User: What surface does this antibody Fv cover on its target, a bacterial ArsC family transcriptional regulator?

Target: MDDNEFSYELRLIHKDNPKANEVREWMKKSGLDLKRFFNTNGKVFKELNLKVRWASLSEEELLSLLESDGMLHKRPVLVGDDFVLTGFKLAEWESKLKG

Starting Fv: VH: EVQLQQSGTVLARPGASVKMSCEASGYTFTDKNMHWLKKRPGQGLEWIGTIDPEDGKTSYNQRFKGKAKLTAVTSTSTAYMELSSLTNEDSAVYYCTRSPLRSPKNHAMDYWGQGTTLTVSS VL: DIQMTQTTSSLSASLGDRVTISCRASQDIRAKLTWYQQKPDGTVKLLIYYSFLLQSGVPSRFSGSGSGTDYSLTISNLEQEDVANYFCQQTRSSVPTFGGGTKLEIK

This is the structural model for those sequences.
Amino acid sequence: MDDNEFSYELRLIHKDNPKANEVREWMKKSGLDLKRFFNTNGKVFKELNLKVRWASLSEEELLSLLESDGMLHKRPVLVGDDFVLTGFKLAEWESKLKG
Amino acid sequence: EVQLQQSGTVLARPGASVKMSCEASGYTFTDKNMHWLKKRPGQGLEWIGTIDPEDGKTSYNQRFKGKAKLTAVTSTSTAYMELSSLTNEDSAVYYCTRSPLRSPKNHAMDYWGQGTTLTVSS
Amino acid sequence: DIQMTQTTSSLSASLGDRVTISCRASQDIRAKLTWYQQKPDGTVKLLIYYSFLLQSGVPSRFSGSGSGTDYSLTISNLEQEDVANYFCQQTRSSVPTFGGGTKLEIK
């Protein structure tokens, strides 16, 4: 069954990372904080010590990191008409797709 | 204190081989990749290759394949580079450097050895 | 291979000045750019990686910026100890390449 019953896009971050402007639009659409788009448990996030650095980096700098290294990006990303979900959590996805 | 101590100046004749060393201290040797770089007067740095000391896996700049051989001895925390079939073009300062990140494609270099000068002359 | 160009080979400035050193890549490197300082005695220190992330122990008067192909290192409140050669490195490709350097002197 194809997904043409719903107006959404599943972004697989496998070719190119999303551009900074795309993530800004996703933040506006979803109301999610920028950190929700980061793979905070990932190896690169830990190696760059981003937990400690977070407060000292601007939104522009954080978006640049996210654009520069796909290993920093939370996956998958589901983009709907009026919502964005990051990471897979079955209950959350079922709620948005049914309603 | 992280330190990379390189072996001393080498004078060699064309056609010879040389093996230089880089002894690491102040960290767990097998936790970080080791890189080797070449610096000739009036030229920028060139990356020669990288070795993972944990398993000995290497990657080389294709310009140095067959010229350089990288090895590591974990019991002495020492990386080695052997240069073979030396010519005048091999005269340079050679650096060993450590990567702060273990990511396969991150070659940033947080600690550097003092350099080993190699002079090849007839 | 990705070519890294630093068109300014030397730069002279006064104590307390704000200076900017430029580095250009032959193609998009997605901010995977590292800055190094080589002191006159030959010692090399990592200053900045990922274009703007300051290495531990590096003074906050050093900063980096840029995107795509164009990157800059800025030194604020120039001090005598900042006399050095500054060079960039891209880490986007599997073969890292380096800029030719910019020597900074105090006049």

Expert: It covers a mostly helical patch where L48, L57 and L65 lie among polar residues such as E47, R53 and S68. Residues marked HC or LC belong to the binder's heavy or light chain, numbered sequentially along each, and unmarked residues are the target's. All structures and binding outcomes here are computed, not measured.

User: What happens with HC L101->Y and LC F52->I?

Expert: The variant ranks far lower than the parent, the best design so far. HC L101 rests against E47, and LC F52, in CDR-L2, lies across L57, E61, S64 and L65. The variant has no reliable pose, so neither edit can be singled out.

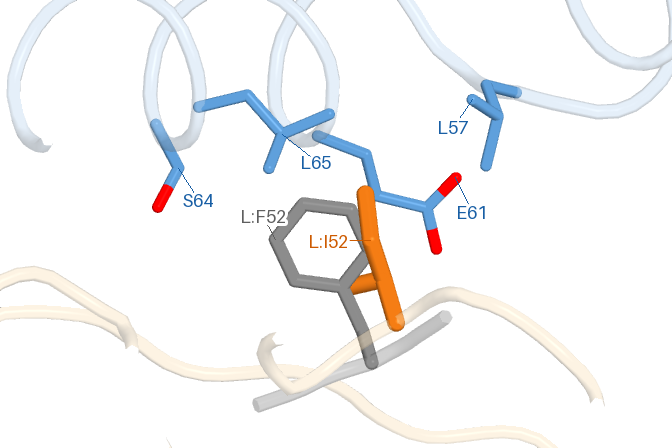
LC F52->I near L57, E61, S64 and L65, with old side chains gray, new ones orange and target residues blue. Throughout, dashed lines are the polar contacts of just the one model drawn; the text goes by what most predictions agree on, which may be fewer bonds.

User: And LC R30->D with LC F52->P?

Expert: They are predicted to weaken binding greatly. Aspartate could relieve the repulsion between LC R30 and K19, but proline removes the aromatic ring and constrains the backbone. No dependable pose emerges to check either idea.

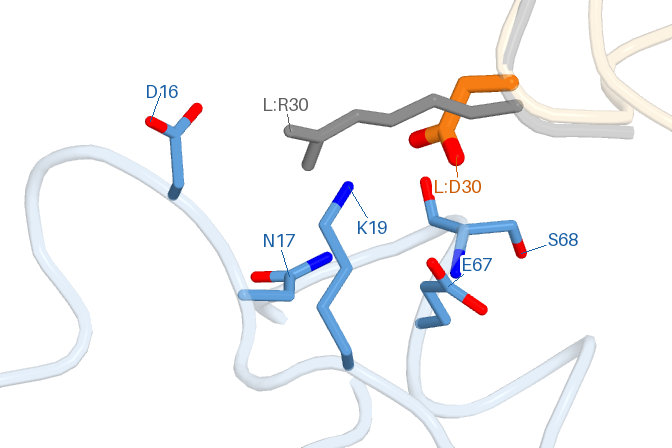
LC R30->D, overlaid on the parent's pose, near K19 and S68.

User: What about LC F52->R and LC L54->Y?

Expert: Both together are expected to hurt badly. LC L54 hydrogen-bonds to R53 through its backbone, which tyrosine could also do. The placement is uncertain, but a charge beside L57 and L65 seems the likelier problem.

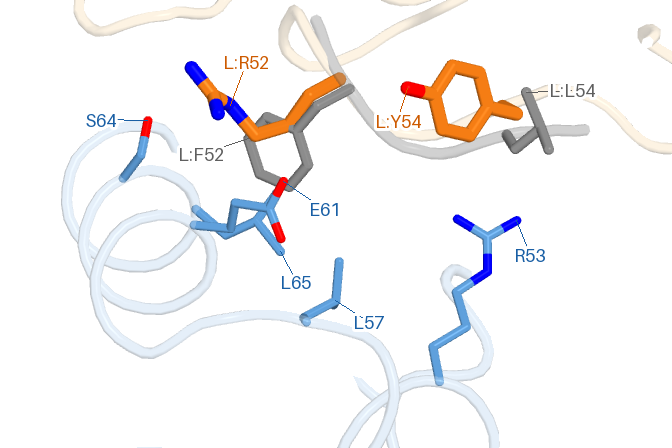
LC F52->R and LC L54->Y near R53, L57, E61 and L65.

User: LC F52->M with LC L53->K?

Expert: This is predicted to destabilize the complex severely, leaving no trustworthy pose. LC L53 nestles against L48, R53 and L57, where lysine would bring positive charge close to an arginine.

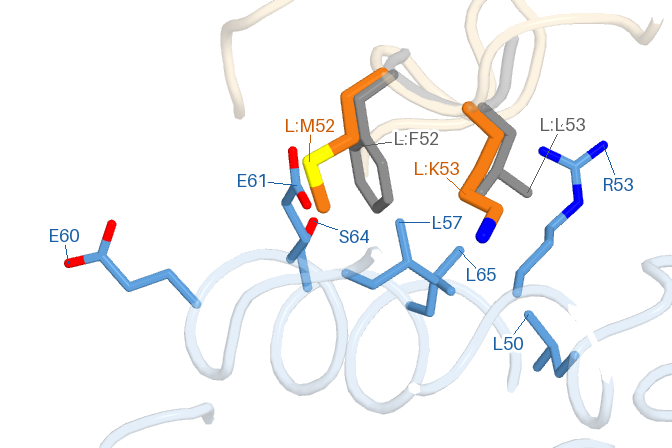
LC L53->K and LC F52->M, overlaid on the parent's pose, near R53, L57 and L65.

User: How about HC R102->I, LC R30->G and LC L53->D?

Expert: The variant ranks far lower and cannot be placed reliably. HC R102 only grazes K43 and E47, and LC R30 leans on S68. Putting aspartate among the target's leucines is plausibly the costliest edit.

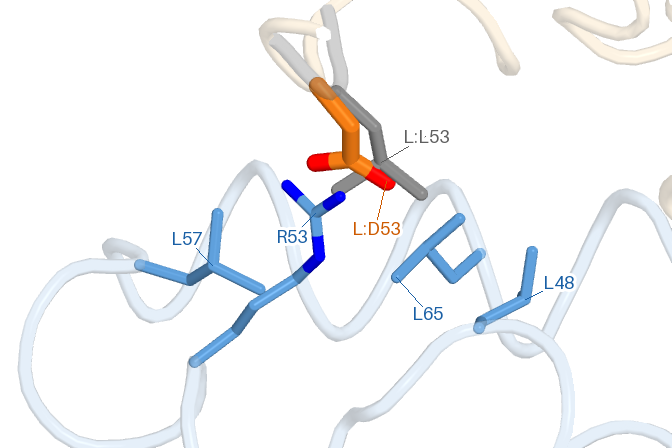
LC L53->D, overlaid on the parent's pose, near L48, R53, L57 and L65.

User: What do LC A31->K and LC K32->G do?

Expert: The ranking is essentially unchanged, and the parent stays. LC K31 gains a hydrogen bond to S64, while LC G32 gives up contact with S68. Neighboring contacts shift too, and gains may offset losses.

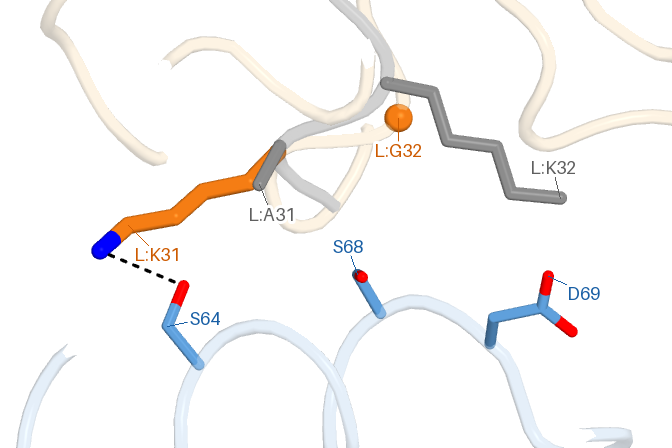
LC A31->K and LC K32->G near S64, S68 and D69.

User: And LC R30->Y, LC Y50->S and LC F52->Y?

Expert: They are expected to hurt greatly. LC Y50 touches L48 and L65 and hydrogen-bonds to D69, a span serine probably cannot cover. With no credible pose, the cause stays uncertain.

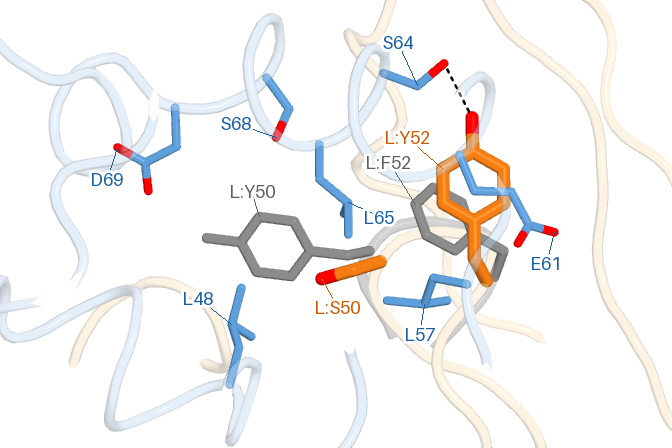
LC F52->Y and LC Y50->S near L48, L57, L65 and D69.

User: What about HC S103->Y and LC A31->V?

Expert: The pair is predicted to strengthen binding greatly and becomes the parent. In CDR-H3, HC S103 only brushes E47, whereas tyrosine reaches V44 and M71. LC V31 turns a glancing contact into a firm one with S64. Both probably bury more surface.

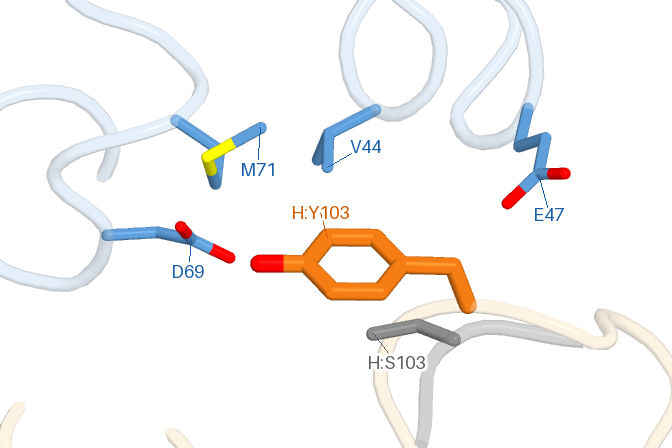
HC S103->Y near V44, E47, D69 and M71.

User: HC L101->V, HC P104->A and LC L53->F?

Expert: This variant ranks far lower. HC V101 loses E47, though HC A104 gains contact with E47 and L48. LC F53 additionally reaches L50 and L65, but LC Y49 leaves L48 and LC L54 loses its bond to R53. The larger ring may displace its neighbors.

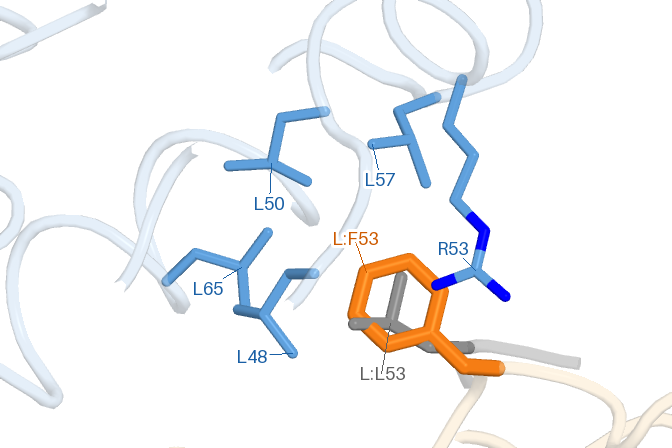
LC L53->F near L48, L50, R53, L57 and L65.

User: What about HC Y103->H, LC Y50->F and LC L54->I?

Expert: They are predicted to weaken binding. Histidine gives up V44 and M71, and LC F50 keeps its leucine contacts but lacks the hydroxyl that bonds to D69. LC I54 retains the backbone bond to R53, so the other edits look more responsible.

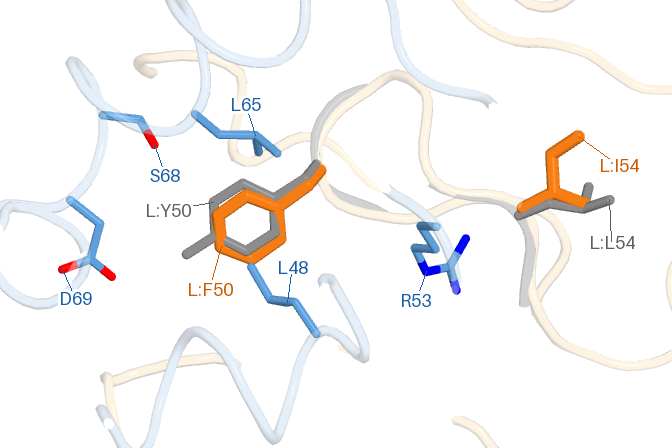
LC Y50->F and LC L54->I near L48, R53, L65 and D69.

User: And LC F52->L with LC L53->F?

Expert: A large destabilization of the complex is predicted. LC L52 keeps E61 but loses L57 and L65. LC F53 again spreads to L50 and L65, and the LC L54 bond to R53 again disappears. Swapping ring and leucine apparently spoils the fit.

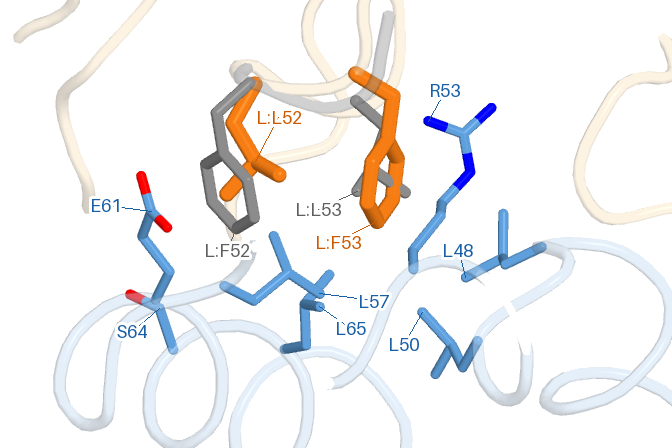
LC L53->F and LC F52->L near L50, R53, L57, E61 and L65.

User: How do HC K32->Y and LC R30->G fare?

Expert: They are expected to help, and both carry forward. HC 32, in CDR-H1, makes no lasting target contact before or after, and LC G30 only skims S68, where arginine rested. The contacts do not explain the gain.

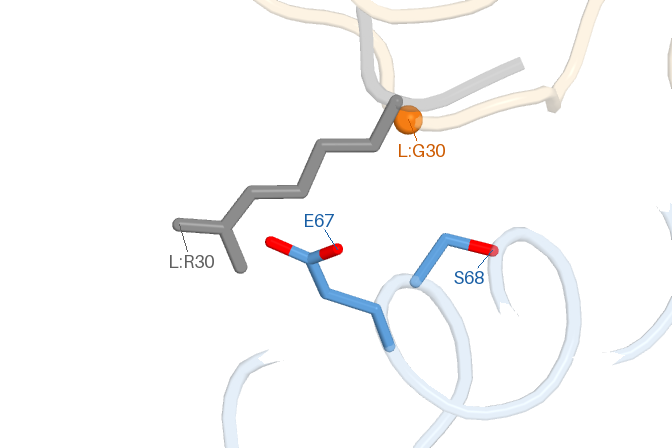
LC R30->G near E67 and S68.

User: What about HC P104->T, HC K105->T and LC G30->S?

Expert: These are predicted to stabilize the complex, giving a new parent. HC T104 keeps proline's contacts with V44 and L48 and adds backbone and side-chain hydrogen bonds to E47. LC S30 bonds to S68 through a backbone contact, and HC Y103 and LC K32 gain bonds to E47 and S68, respectively. These seem to outweigh the lost bonds from HC K105 to E47 and LC Y50 to D69.

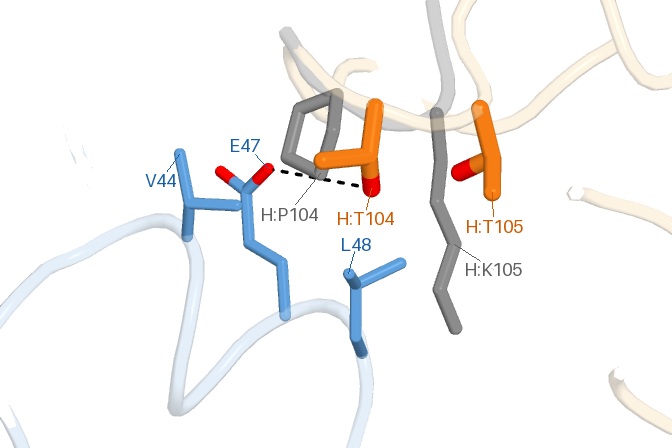
HC P104->T and HC K105->T near V44, E47 and L48.

User: HC Y103->Q, LC S30->R and LC Y49->F?

Expert: The variant ranks lower. Glutamine touches E47 but abandons V44, D69 and M71, and HC T104 slips off V44 and L48. LC R30 loses the bond to S68, while framework residue LC F49 trades its bond to R53 for packing against L48 and R53.

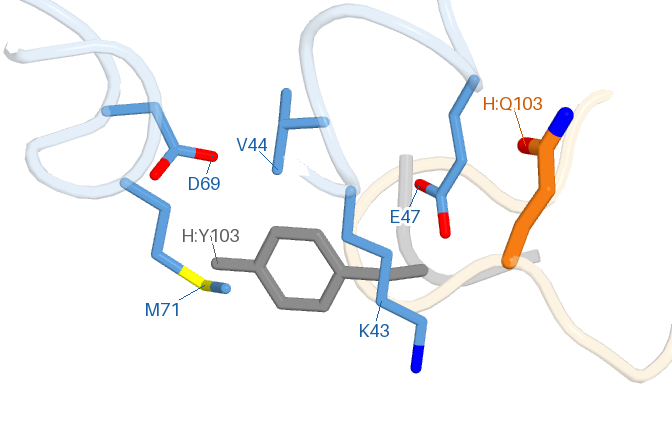
HC Y103->Q near V44, E47, D69 and M71.

User: And HC Y103->K with LC S30->L?

Expert: Binding is predicted to weaken. Lysine finds no stable contact despite the acidic residues nearby, and HC T104 again leaves V44 and L48. LC L30 touches S68 without hydrogen-bonding to it.

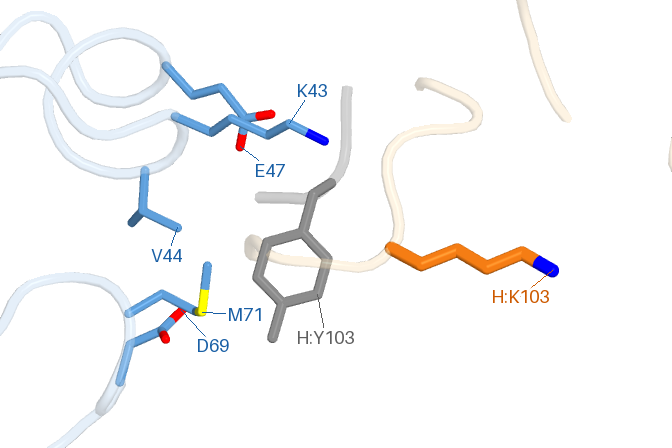
HC Y103->K near V44, E47, D69 and M71.

User: What about HC Y103->S and LC S30->R?

Expert: They are expected to hurt. Serine and HC T105 bond to E47, but the tyrosine's nonpolar contacts go, as do those of HC T104 and the LC S30 bond to S68. Polar bonds apparently cannot make up for this.

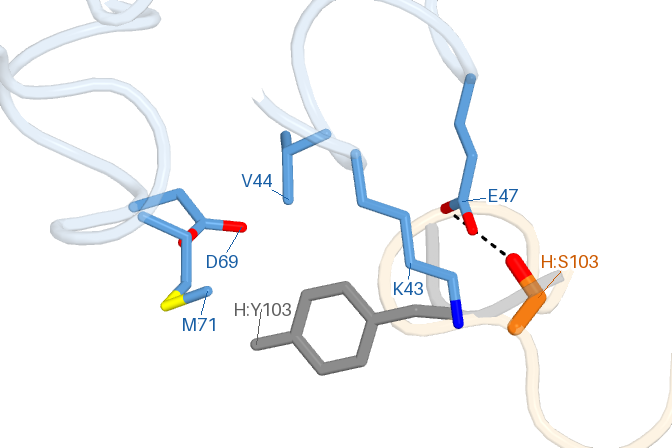
HC Y103->S near V44, E47, D69 and M71.

User: HC Y103->W with LC L54->F?

Expert: This ranks lower than the parent. LC F54 preserves the backbone bond to R53, but tryptophan has no persistent contact, and HC T104 loses V44 and L48. The bulkier ring may not fit.

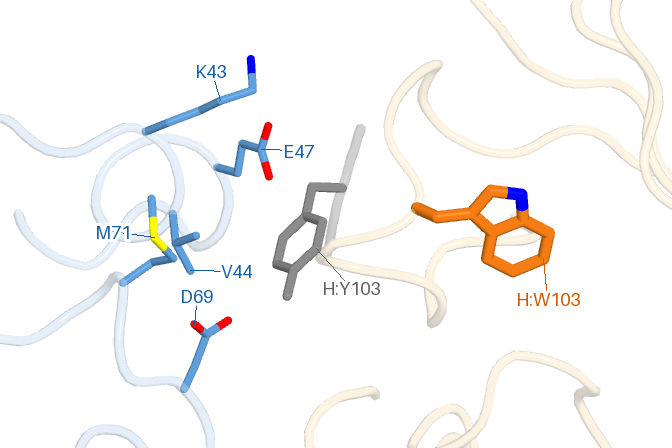
HC Y103->W near V44, E47, D69 and M71.

User: And HC Y103->W with LC L53->V?

Expert: They are predicted to weaken binding greatly. Tryptophan keeps only M71, HC T104 loses its bonds to E47, and LC V53 no longer reaches L57. A new salt bridge from HC R102 to E47 does not compensate. The drop exceeds that of the other tryptophan variant, which points toward the shorter valine.

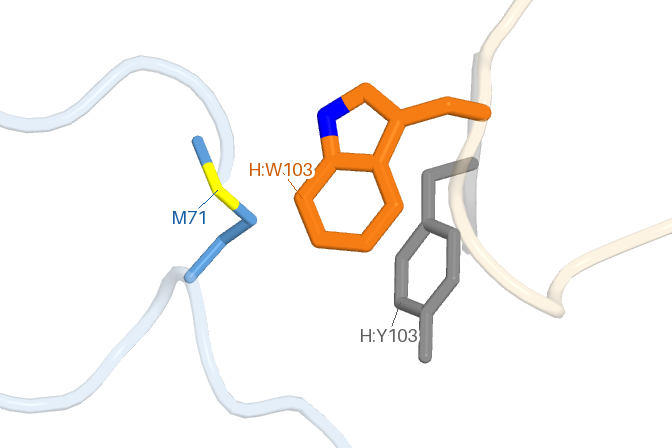
HC Y103->W beside M71, with the parent overlaid on the variant's pose.

User: Which design ranks highest overall?

Expert: The one carrying HC K32->Y, HC S103->Y, HC P104->T, HC K105->T, LC R30->S and LC A31->V. It ranks far higher than the start, with a confidently predicted interface.

Its sequence: VH: EVQLQQSGTVLARPGASVKMSCEASGYTFTDYNMHWLKKRPGQGLEWIGTIDPEDGKTSYNQRFKGKAKLTAVTSTSTAYMELSSLTNEDSAVYYCTRSPLRYTTNHAMDYWGQGTTLTVSS VL: DIQMTQTTSSLSASLGDRVTISCRASQDISVKLTWYQQKPDGTVKLLIYYSFLLQSGVPSRFSGSGSGTDYSLTISNLEQEDVANYFCQQTRSSVPTFGGGTKLEIK

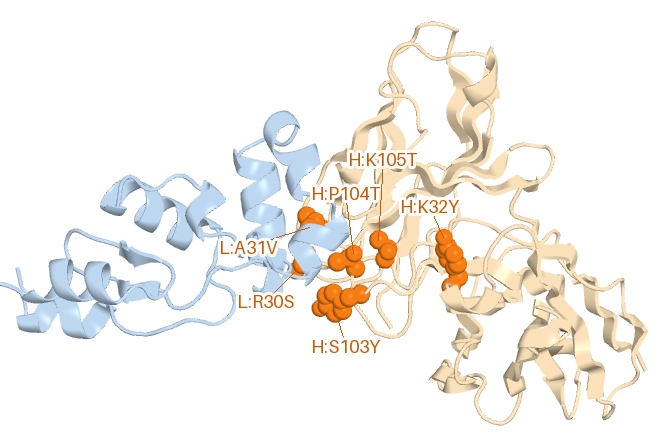
The whole final complex, target pale blue and binder pale orange, with side chains that differ from the start as orange spheres.

User: What does this target want from a binder?

Expert: The predictions favor LC Y50, LC F52 and LC L53 covering L48, L57 and L65, with LC Y49 and the LC L54 backbone bonding to R53. They favor tyrosine at HC 103 against V44 and M71, and threonine at HC 104 bonding to E47. Near S64 and S68, they favor a small polar LC S30, a compact LC V31 and a hydrogen-bonding LC K32.

They argue against replacing LC F52 or HC Y103, and against charging or resizing LC L53. Every variant combines edits, so these preferences for single positions remain inferences.